Engineer: The target is LAMTOR5, a subunit of the Ragulator complex, here from otophysan fish. The site spans helices, strands and adjoining loops, and the binder is a nanobody.

Target sequence: DNRLHIVASASIMEGALEQHLDDTMKNPAIVGVLCTDAQGHNLGCRGSLSDEHGGVVSVLAKQAASLTKDPTDSPTVCLESDSGNILVRTHGTITLAVHKMAS

Starting nanobody: AVQLQASGGGFVQPGGSLRLSCAASGFTFSSYPMGWFRQAPGKEREFVSAISSDGGSTYYADSVKGRFTISRDNSKNTVYLQMNSLRAEDTATYYCARYLTDLGFFFEDEEFYDVWGQGTQVTVSS

Structure prediction before any mutation:
Amino acid sequence: DNRLHIVASASIMEGALEQHLDDTMKNPAIVGVLCTDAQGHNLGCRGSLSDEHGGVVSVLAKQAASLTKDPTDSPTVCLESDSGNILVRTHGTITLAVHKMAS
Amino acid sequence: AVQLQASGGGFVQPGGSLRLSCAASGFTFSSYPMGWFRQAPGKEREFVSAISSDGGSTYYADSVKGRFTISRDNSKNTVYLQMNSLRAEDTATYYCARYLTDLGFFFEDEEFYDVWGQGTQVTVSS
Repeated sequence: DNRLHIVASASIMEGALEQHLDDTMKNPAIVGVLCTDAQGHNLGCRGSLSDEHGGVVSVLAKQAASLTKDPTDSPTVCLESDSGNILVRTHGTITLAVHKMAS
Repeated sequence: AVQLQASGGGFVQPGGSLRLSCAASGFTFSSYPMGWFRQAPGKEREFVSAISSDGGSTYYADSVKGRFTISRDNSKNTVYLQMNSLRAEDTATYYCARYLTDLGFFFEDEEFYDVWGQGTQVTVSS
């Protein structure tokens, strides 16, 4: 699966994730970000997405993956609302949720 | 205003080469990963290649791996796509795009790219 490209995976696993989350929030279109493990445990978050969302995000990604023919080909879930879009995607043991403003 | 301007497309014979350029303005270019997508008539836009913000890591769709090379020059706010050994199936409008986040990894899905260029046409035909 070539859908996930890890640029600095060692940095993410070594605690550099907090700096990456801070840098991500510099994009004005992003109002929240959350990374979880496969069980929904919070690996790091900022803004509108927090620890309380980890379980829901993880379950959404897992259930969406069950709809595909290839279990290694995780879909992107896009939740659209008046408060913007939340994009959820899993690769391996990492699930990312990004809350961005509608533009 | 945040803008991306793709250029360098044209007509080329099979086996030929082209180099696309994408000039960025209105944002801190060196802080964002960048990607290239393409869309042939009647088909969905598909991922071609991506490059990390510092240029240290590159990624390619299987269909172009070994033939295309992505690069960037952060001093010129420009990302490039060198396309070699072109085939008829490479015919498409090529778009450059800015990746939404800087998390040290990125997905190929176009929903994760928040700024798009207008595209440049590449036609491979004898």

Analyst: These structures and outcomes are computed rather than measured, so real binding may differ. Numbering runs sequentially along each chain, without an antibody scheme. Each variant is compared with its parent, the best design so far.

Engineer: Take F to N at position 106, in the binder's CDR3 loop, where F106 rests against target V7. Does this variant bind more tightly than the parent?

Analyst: No, it is predicted to bind less tightly, and its placement is uncertain. Asparagine is small and polar, so it probably cannot replace the ring's hydrophobic contact.

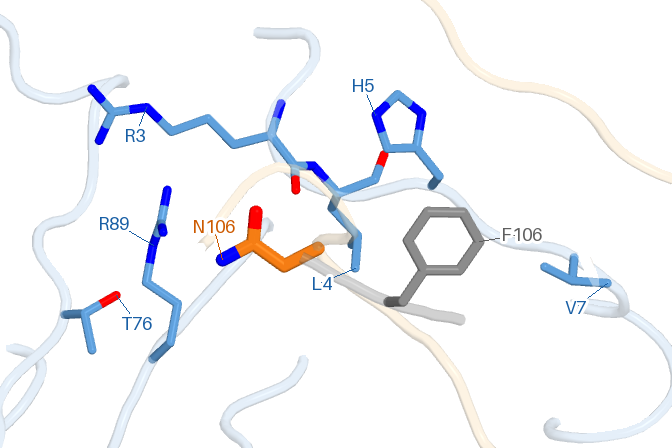
F to N at position 106, overlaid on the parent's pose, with the old side chain gray, the new one orange, and target H5, V7 and R89 blue. Each close-up shows one of several predicted models, with close polar atoms joined by dashes; the discussion ignores those that don't recur across predictions.

Engineer: Binder L103 touches target H20, L21 and L96. Would L to Q at position 103 outcompete the parent?

Analyst: No, it is expected to lose, and no reliable pose emerges. Burying glutamine's amide between leucines likely costs hydrogen bonds to water that this patch cannot repay.

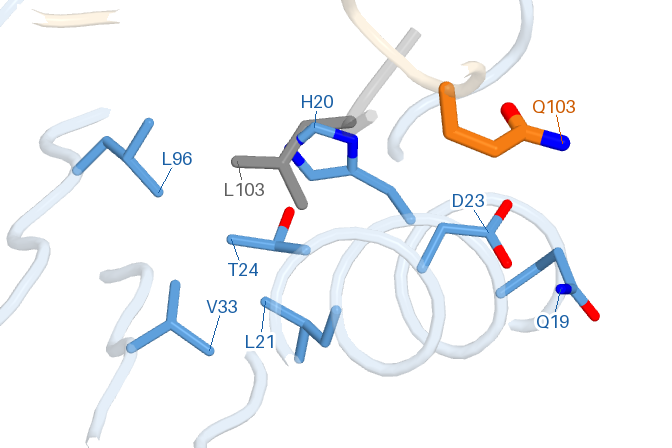
L to Q at position 103, beside target H20, L21 and L96.

Engineer: How does L to F at position 103, among those same neighbours, affect the bound state?

Analyst: The modelled bound state is stabilised, and this variant becomes the parent. F103 keeps the leucine's partners and adds target L17 and C35, suggesting that the ring fills a hydrophobic pocket more completely.

The pose also shifts, which may contribute. Binder D102 gains a hydrogen bond to target H20 and contact with D23, and binder F106 replaces F107 against target R89. Binder E111 lets go of target L87 and K100.

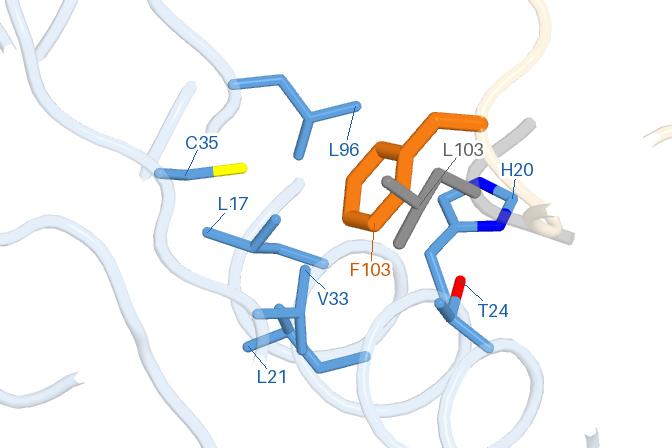
L to F at position 103, among target L17, H20, L21, C35 and L96.

Engineer: In this parent, F112 lies against target R89. Does F to T at position 112 tighten binding?

Analyst: No, predicted binding is far weaker, with no dependable pose. An aromatic face can cover an arginine side chain, and threonine is probably too short to do so.

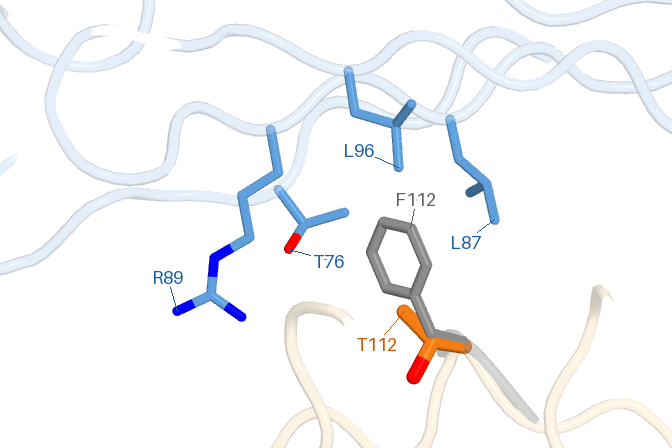
F to T at position 112, overlaid on the parent's pose near target T76, L87 and R89.

Engineer: Binder F106 now sits on target R89, T90, H91 and L96. Would F to P at position 106 beat the parent to the target?

Analyst: No, it is expected to lose badly, and its docking is unclear. Proline removes the aromatic surface and restricts the backbone, and either could unsettle the loop.

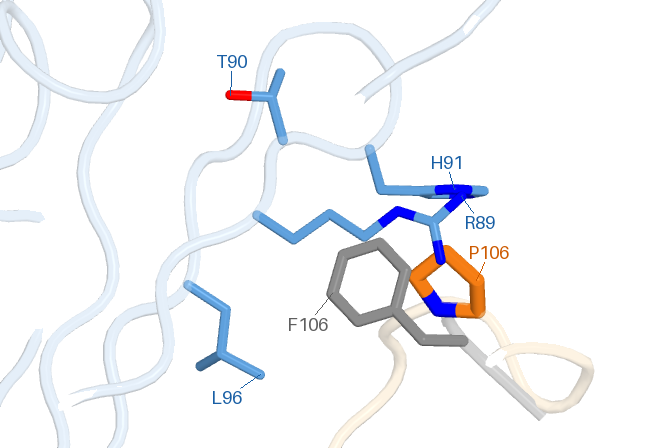
F to P at position 106, overlaid on the parent's pose by target R89, T90, H91 and L96.

Engineer: Binder T101 contacts target T24 and V98. What does T to N at position 101 do to the complex?

Analyst: It is strongly destabilised in the prediction, leaving the new contacts unknown. Asparagine is similar in size but lacks threonine's methyl group and branching near the backbone, so shape may matter here.

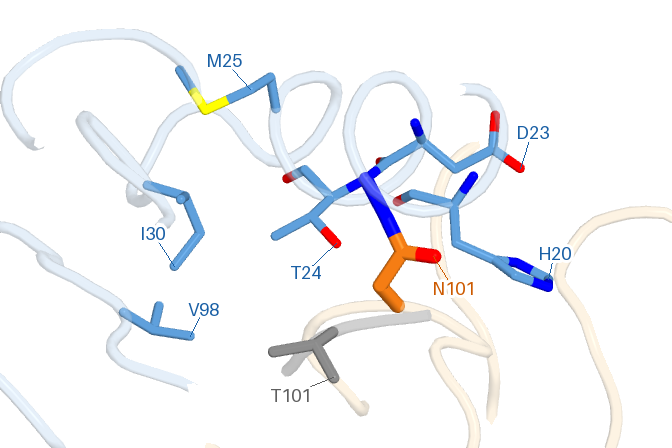
T to N at position 101, near target T24, I30 and V98.

Engineer: With T to F at position 101, a ring replaces that same threonine. Is binding tighter?

Analyst: No, it is computed to be much looser, without a trustworthy pose. Hydrophobicity alone seems insufficient, perhaps because there is little room between target T24 and V98.

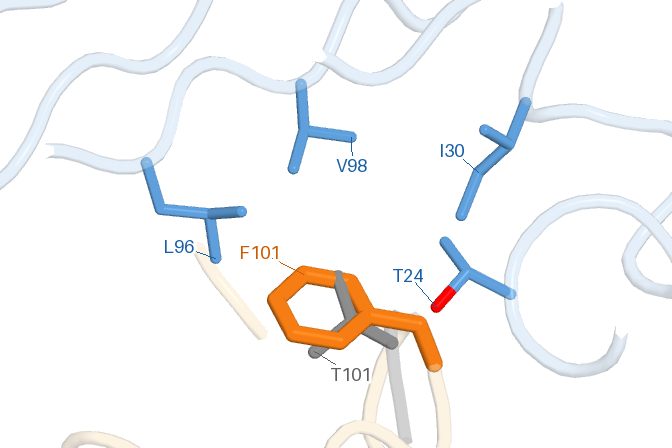
T to F at position 101, with target T24, I30, L96 and V98.

Engineer: Binder D114 hydrogen-bonds to target N27. Would D to G at position 114 outcompete the parent?

Analyst: No, the prediction puts it far behind and cannot place it reliably. Glycine has no side chain to accept that bond, and its flexibility may also loosen the end of CDR3.

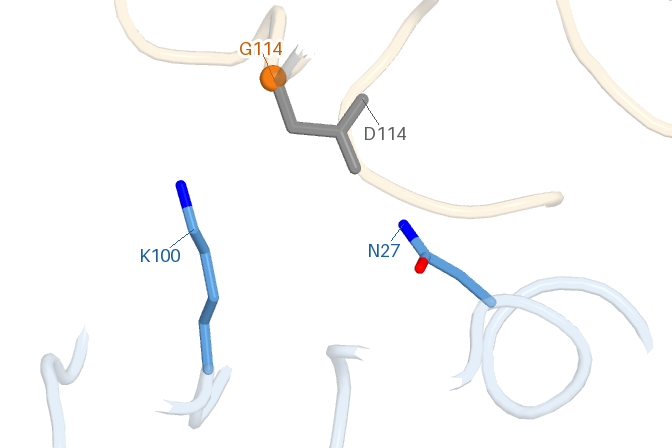
D to G at position 114, overlaid on the parent's pose beside target N27 and K100.

Engineer: Back at the threonine that meets target T24 and V98, how would you characterise T to Y at position 101?

Analyst: The bound state is predicted to be greatly destabilised, and its geometry is uncertain. Tyrosine retains a hydroxyl, but carries it on a long ring that probably does not fit.

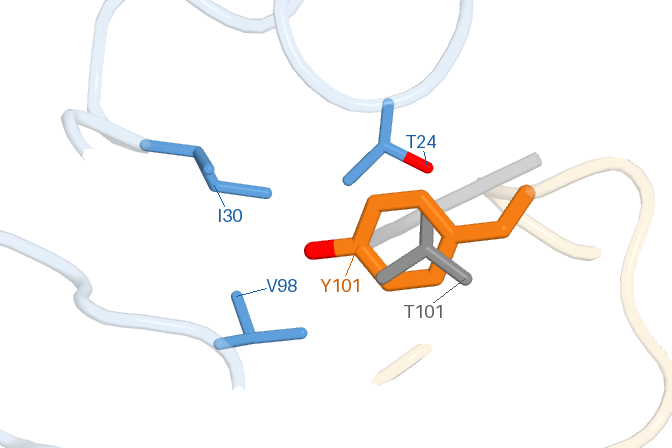
T to Y at position 101, alongside target T24, I30 and V98.

Engineer: Binder L100 leans on target I30 and K100, with a backbone hydrogen bond to N27. Does L to F at position 100 give a tighter binder?

Analyst: No, a much weaker one is predicted, with no settled arrangement. This spot may accommodate leucine's branched, adjustable shape better than a broad, rigid ring.

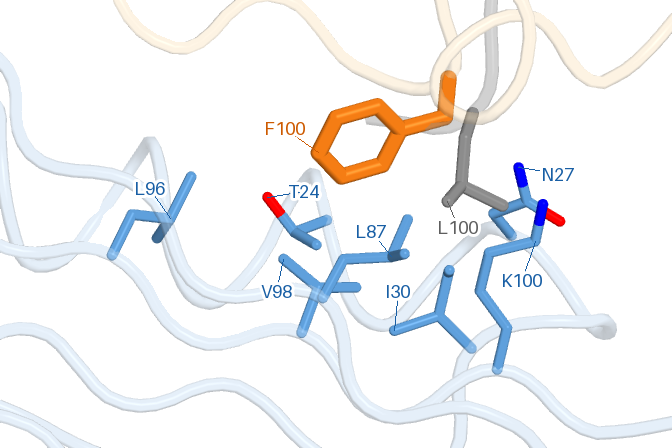
L to F at binder position 100, near target N27, I30 and K100.

Engineer: In CDR1, binder Y32 rests on target N27. Would Y to N at position 32 win against the parent?

Analyst: No, it is expected to lose by a wide margin. Its pose is unresolved, but asparagine plausibly lacks the reach and flat surface that tyrosine offers this target loop.

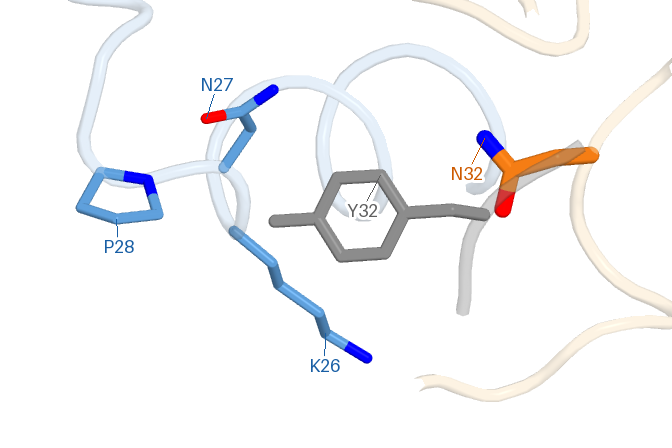
Y to N at position 32, next to target K26, N27 and P28.

Engineer: Binder D102 makes backbone hydrogen bonds to target H20 and T24, bonds additionally to H20, and presses against D23. How does D to G at position 102 affect the bound state?

Analyst: It is predicted to be stabilised, so G102 joins F103 in the parent. The backbone bonds to target H20 and T24 remain. Elsewhere, binder D114 gains contact with target K100, while binder L100 loses its backbone bond to target N27. Removing a negative charge beside the target's negative D23 likely outweighs the lost bonds.

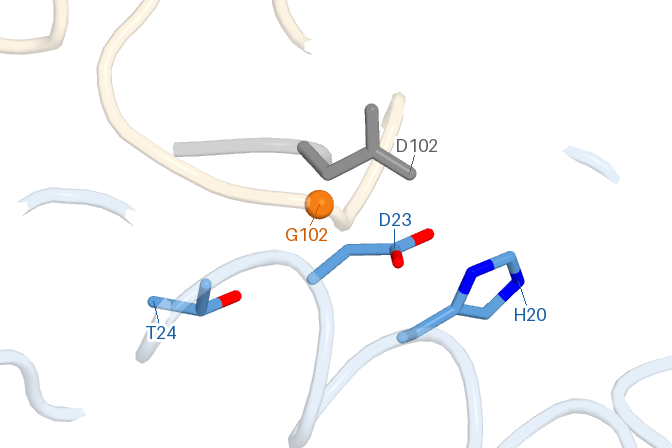
D to G at position 102, beside target H20, D23 and T24.

Engineer: Binder E108 forms a salt bridge with target R89. Does E to P at position 108 strengthen binding?

Analyst: No, predicted binding is far weaker. Proline only grazes R89, and binder D114 loses contact with target K100. The missing charge pair is the likely cause, although a stiffer backbone could contribute.

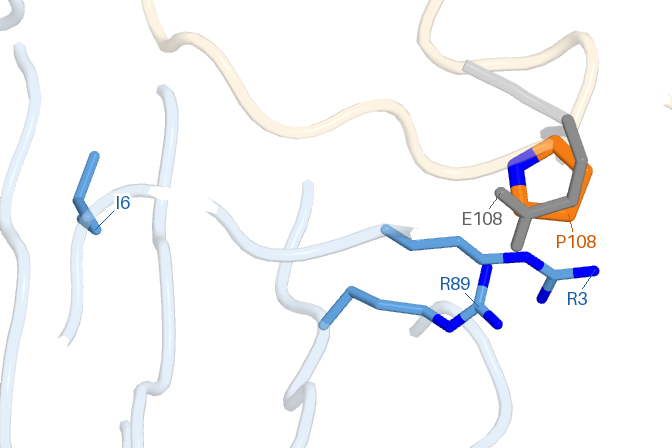
E to P at position 108, with target R3, I6 and R89.

Engineer: Binder F106 still covers target R89, T90, H91 and L96. With G102 present, would F to P at position 106 outcompete the parent?

Analyst: No, it is again expected to lose heavily, with no credible pose. The nearby glycine apparently cannot compensate for exchanging the aromatic ring for proline.

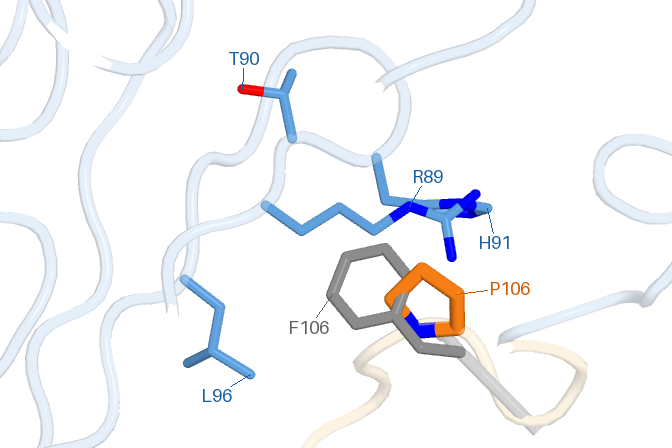
F to P at position 106, superposed on the parent's pose against target R89, H91 and L96.

Engineer: Binder G102 holds target H20 and T24 through backbone hydrogen bonds. What is the impact of G to F at position 102?

Analyst: The modelled complex is strongly destabilised. The ring touches target H20 and D23, and the T24 bond survives, but the H20 bond disappears, as does binder D114's contact with target K100. A bulky side chain may keep the backbone from seating against the helix.

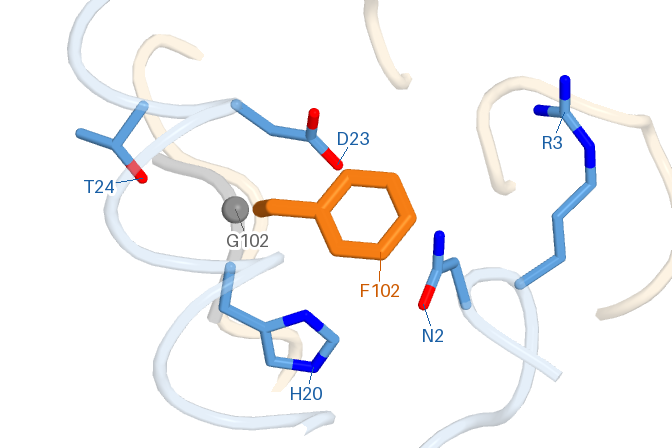
G to F at position 102, near target H20, D23 and T24.

Engineer: Binder T101 now touches just target T24. Does T to H at position 101 bind more tightly?

Analyst: No, much less tightly by prediction, and its contacts cannot be assigned. With asparagine, phenylalanine and tyrosine faring similarly, threonine's compact, branched shape seems to matter more than polarity.

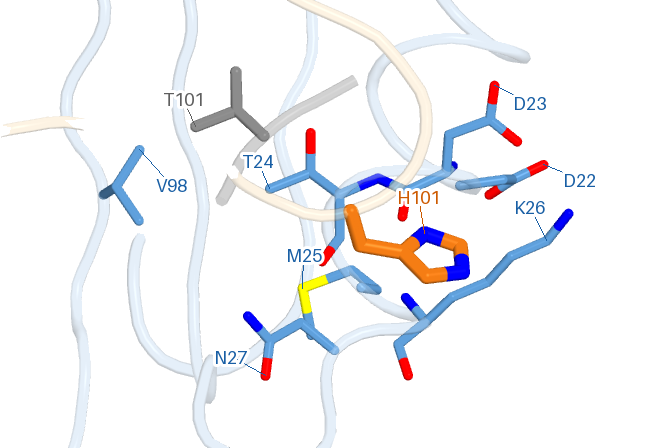
T to H at position 101, overlaid on the parent's pose near target T24, N27 and V98.

Engineer: Binder F103 nestles among target L17, H20, L21 and L96. Would F to N at position 103 displace the parent?

Analyst: No, it is expected to fall far short, with no convincing placement. As with glutamine, a polar amide probably suits this leucine-lined pocket poorly.

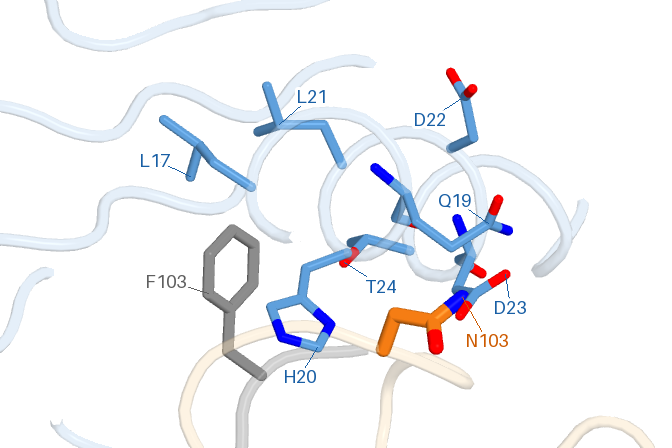
F to N at position 103, overlaid on the parent's pose among target L17, H20 and L21.

Engineer: Binder F112 currently meets target T76, L87 and R89. What does F to W at position 112 do to the bound state?

Analyst: The computed bound state is stabilised, and W112 is carried forward. It keeps those contacts, reaches target L96 and V98, and hydrogen-bonds to T76. Binder L100 also regains its backbone bond to target N27 and its contact with target K100. The larger indole probably covers the strands more fully while offering an NH donor that phenylalanine lacks.

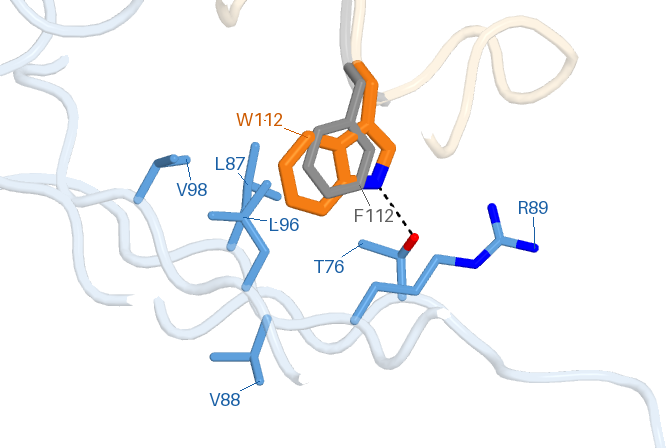
F to W at position 112, with target T76, L87, R89, L96 and V98.

Engineer: Then W to Q at position 112 replaces the ring that covers those strands and bonds to target T76. Is binding tighter?

Analyst: No, it is predicted to be far weaker, and the pose is uncertain. Glutamine can also donate a hydrogen bond, so its result, like threonine's, suggests that this position depends on aromatic surface.

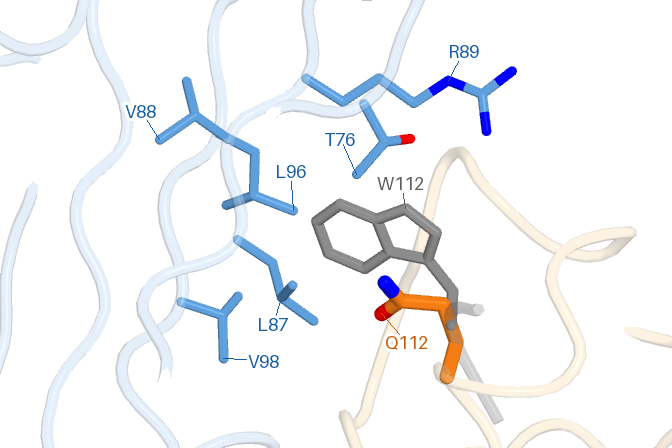
W to Q at position 112, near target T76, L87 and R89.

Engineer: Which design is best overall?

Analyst: The one combining G102, F103 and W112. It is predicted to bind far better than the start, with a confidently modelled interface.

Its sequence: AVQLQASGGGFVQPGGSLRLSCAASGFTFSSYPMGWFRQAPGKEREFVSAISSDGGSTYYADSVKGRFTISRDNSKNTVYLQMNSLRAEDTATYYCARYLTGFGFFFEDEEWYDVWGQGTQVTVSS

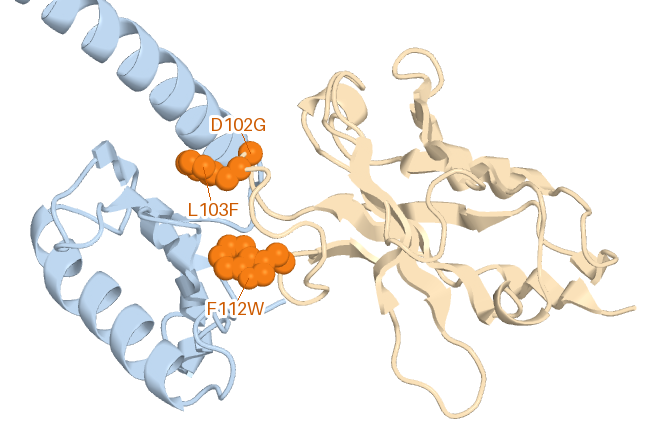
The whole final complex, with the target pale blue, the binder pale orange and the side chains that differ from the start as orange spheres.

Engineer: What does this target want from a binder?

Analyst: The predictions favor aromatic anchors in CDR3: phenylalanine at 103 between the target's helix and L96, phenylalanine at 106 along target R89 to H91, and tryptophan at 112 across the strands. They also favor closely fitting residues nearby, with leucine at 100, threonine at 101 and glycine at 102, where the backbone does the bonding.

Around that core, they favor binder E108 paired with target R89, and binder Y32 and D114 against target N27. Binder D109 also pairs with R89, and binder F105 touches target H91, though no variant tests either.

They argue against small polar residues at the anchors, proline at 106 or 108, negative charge beside target D23, and rings at binder positions 100 to 102. Extra bulk appears useful only where the target has hydrophobic surface left to cover.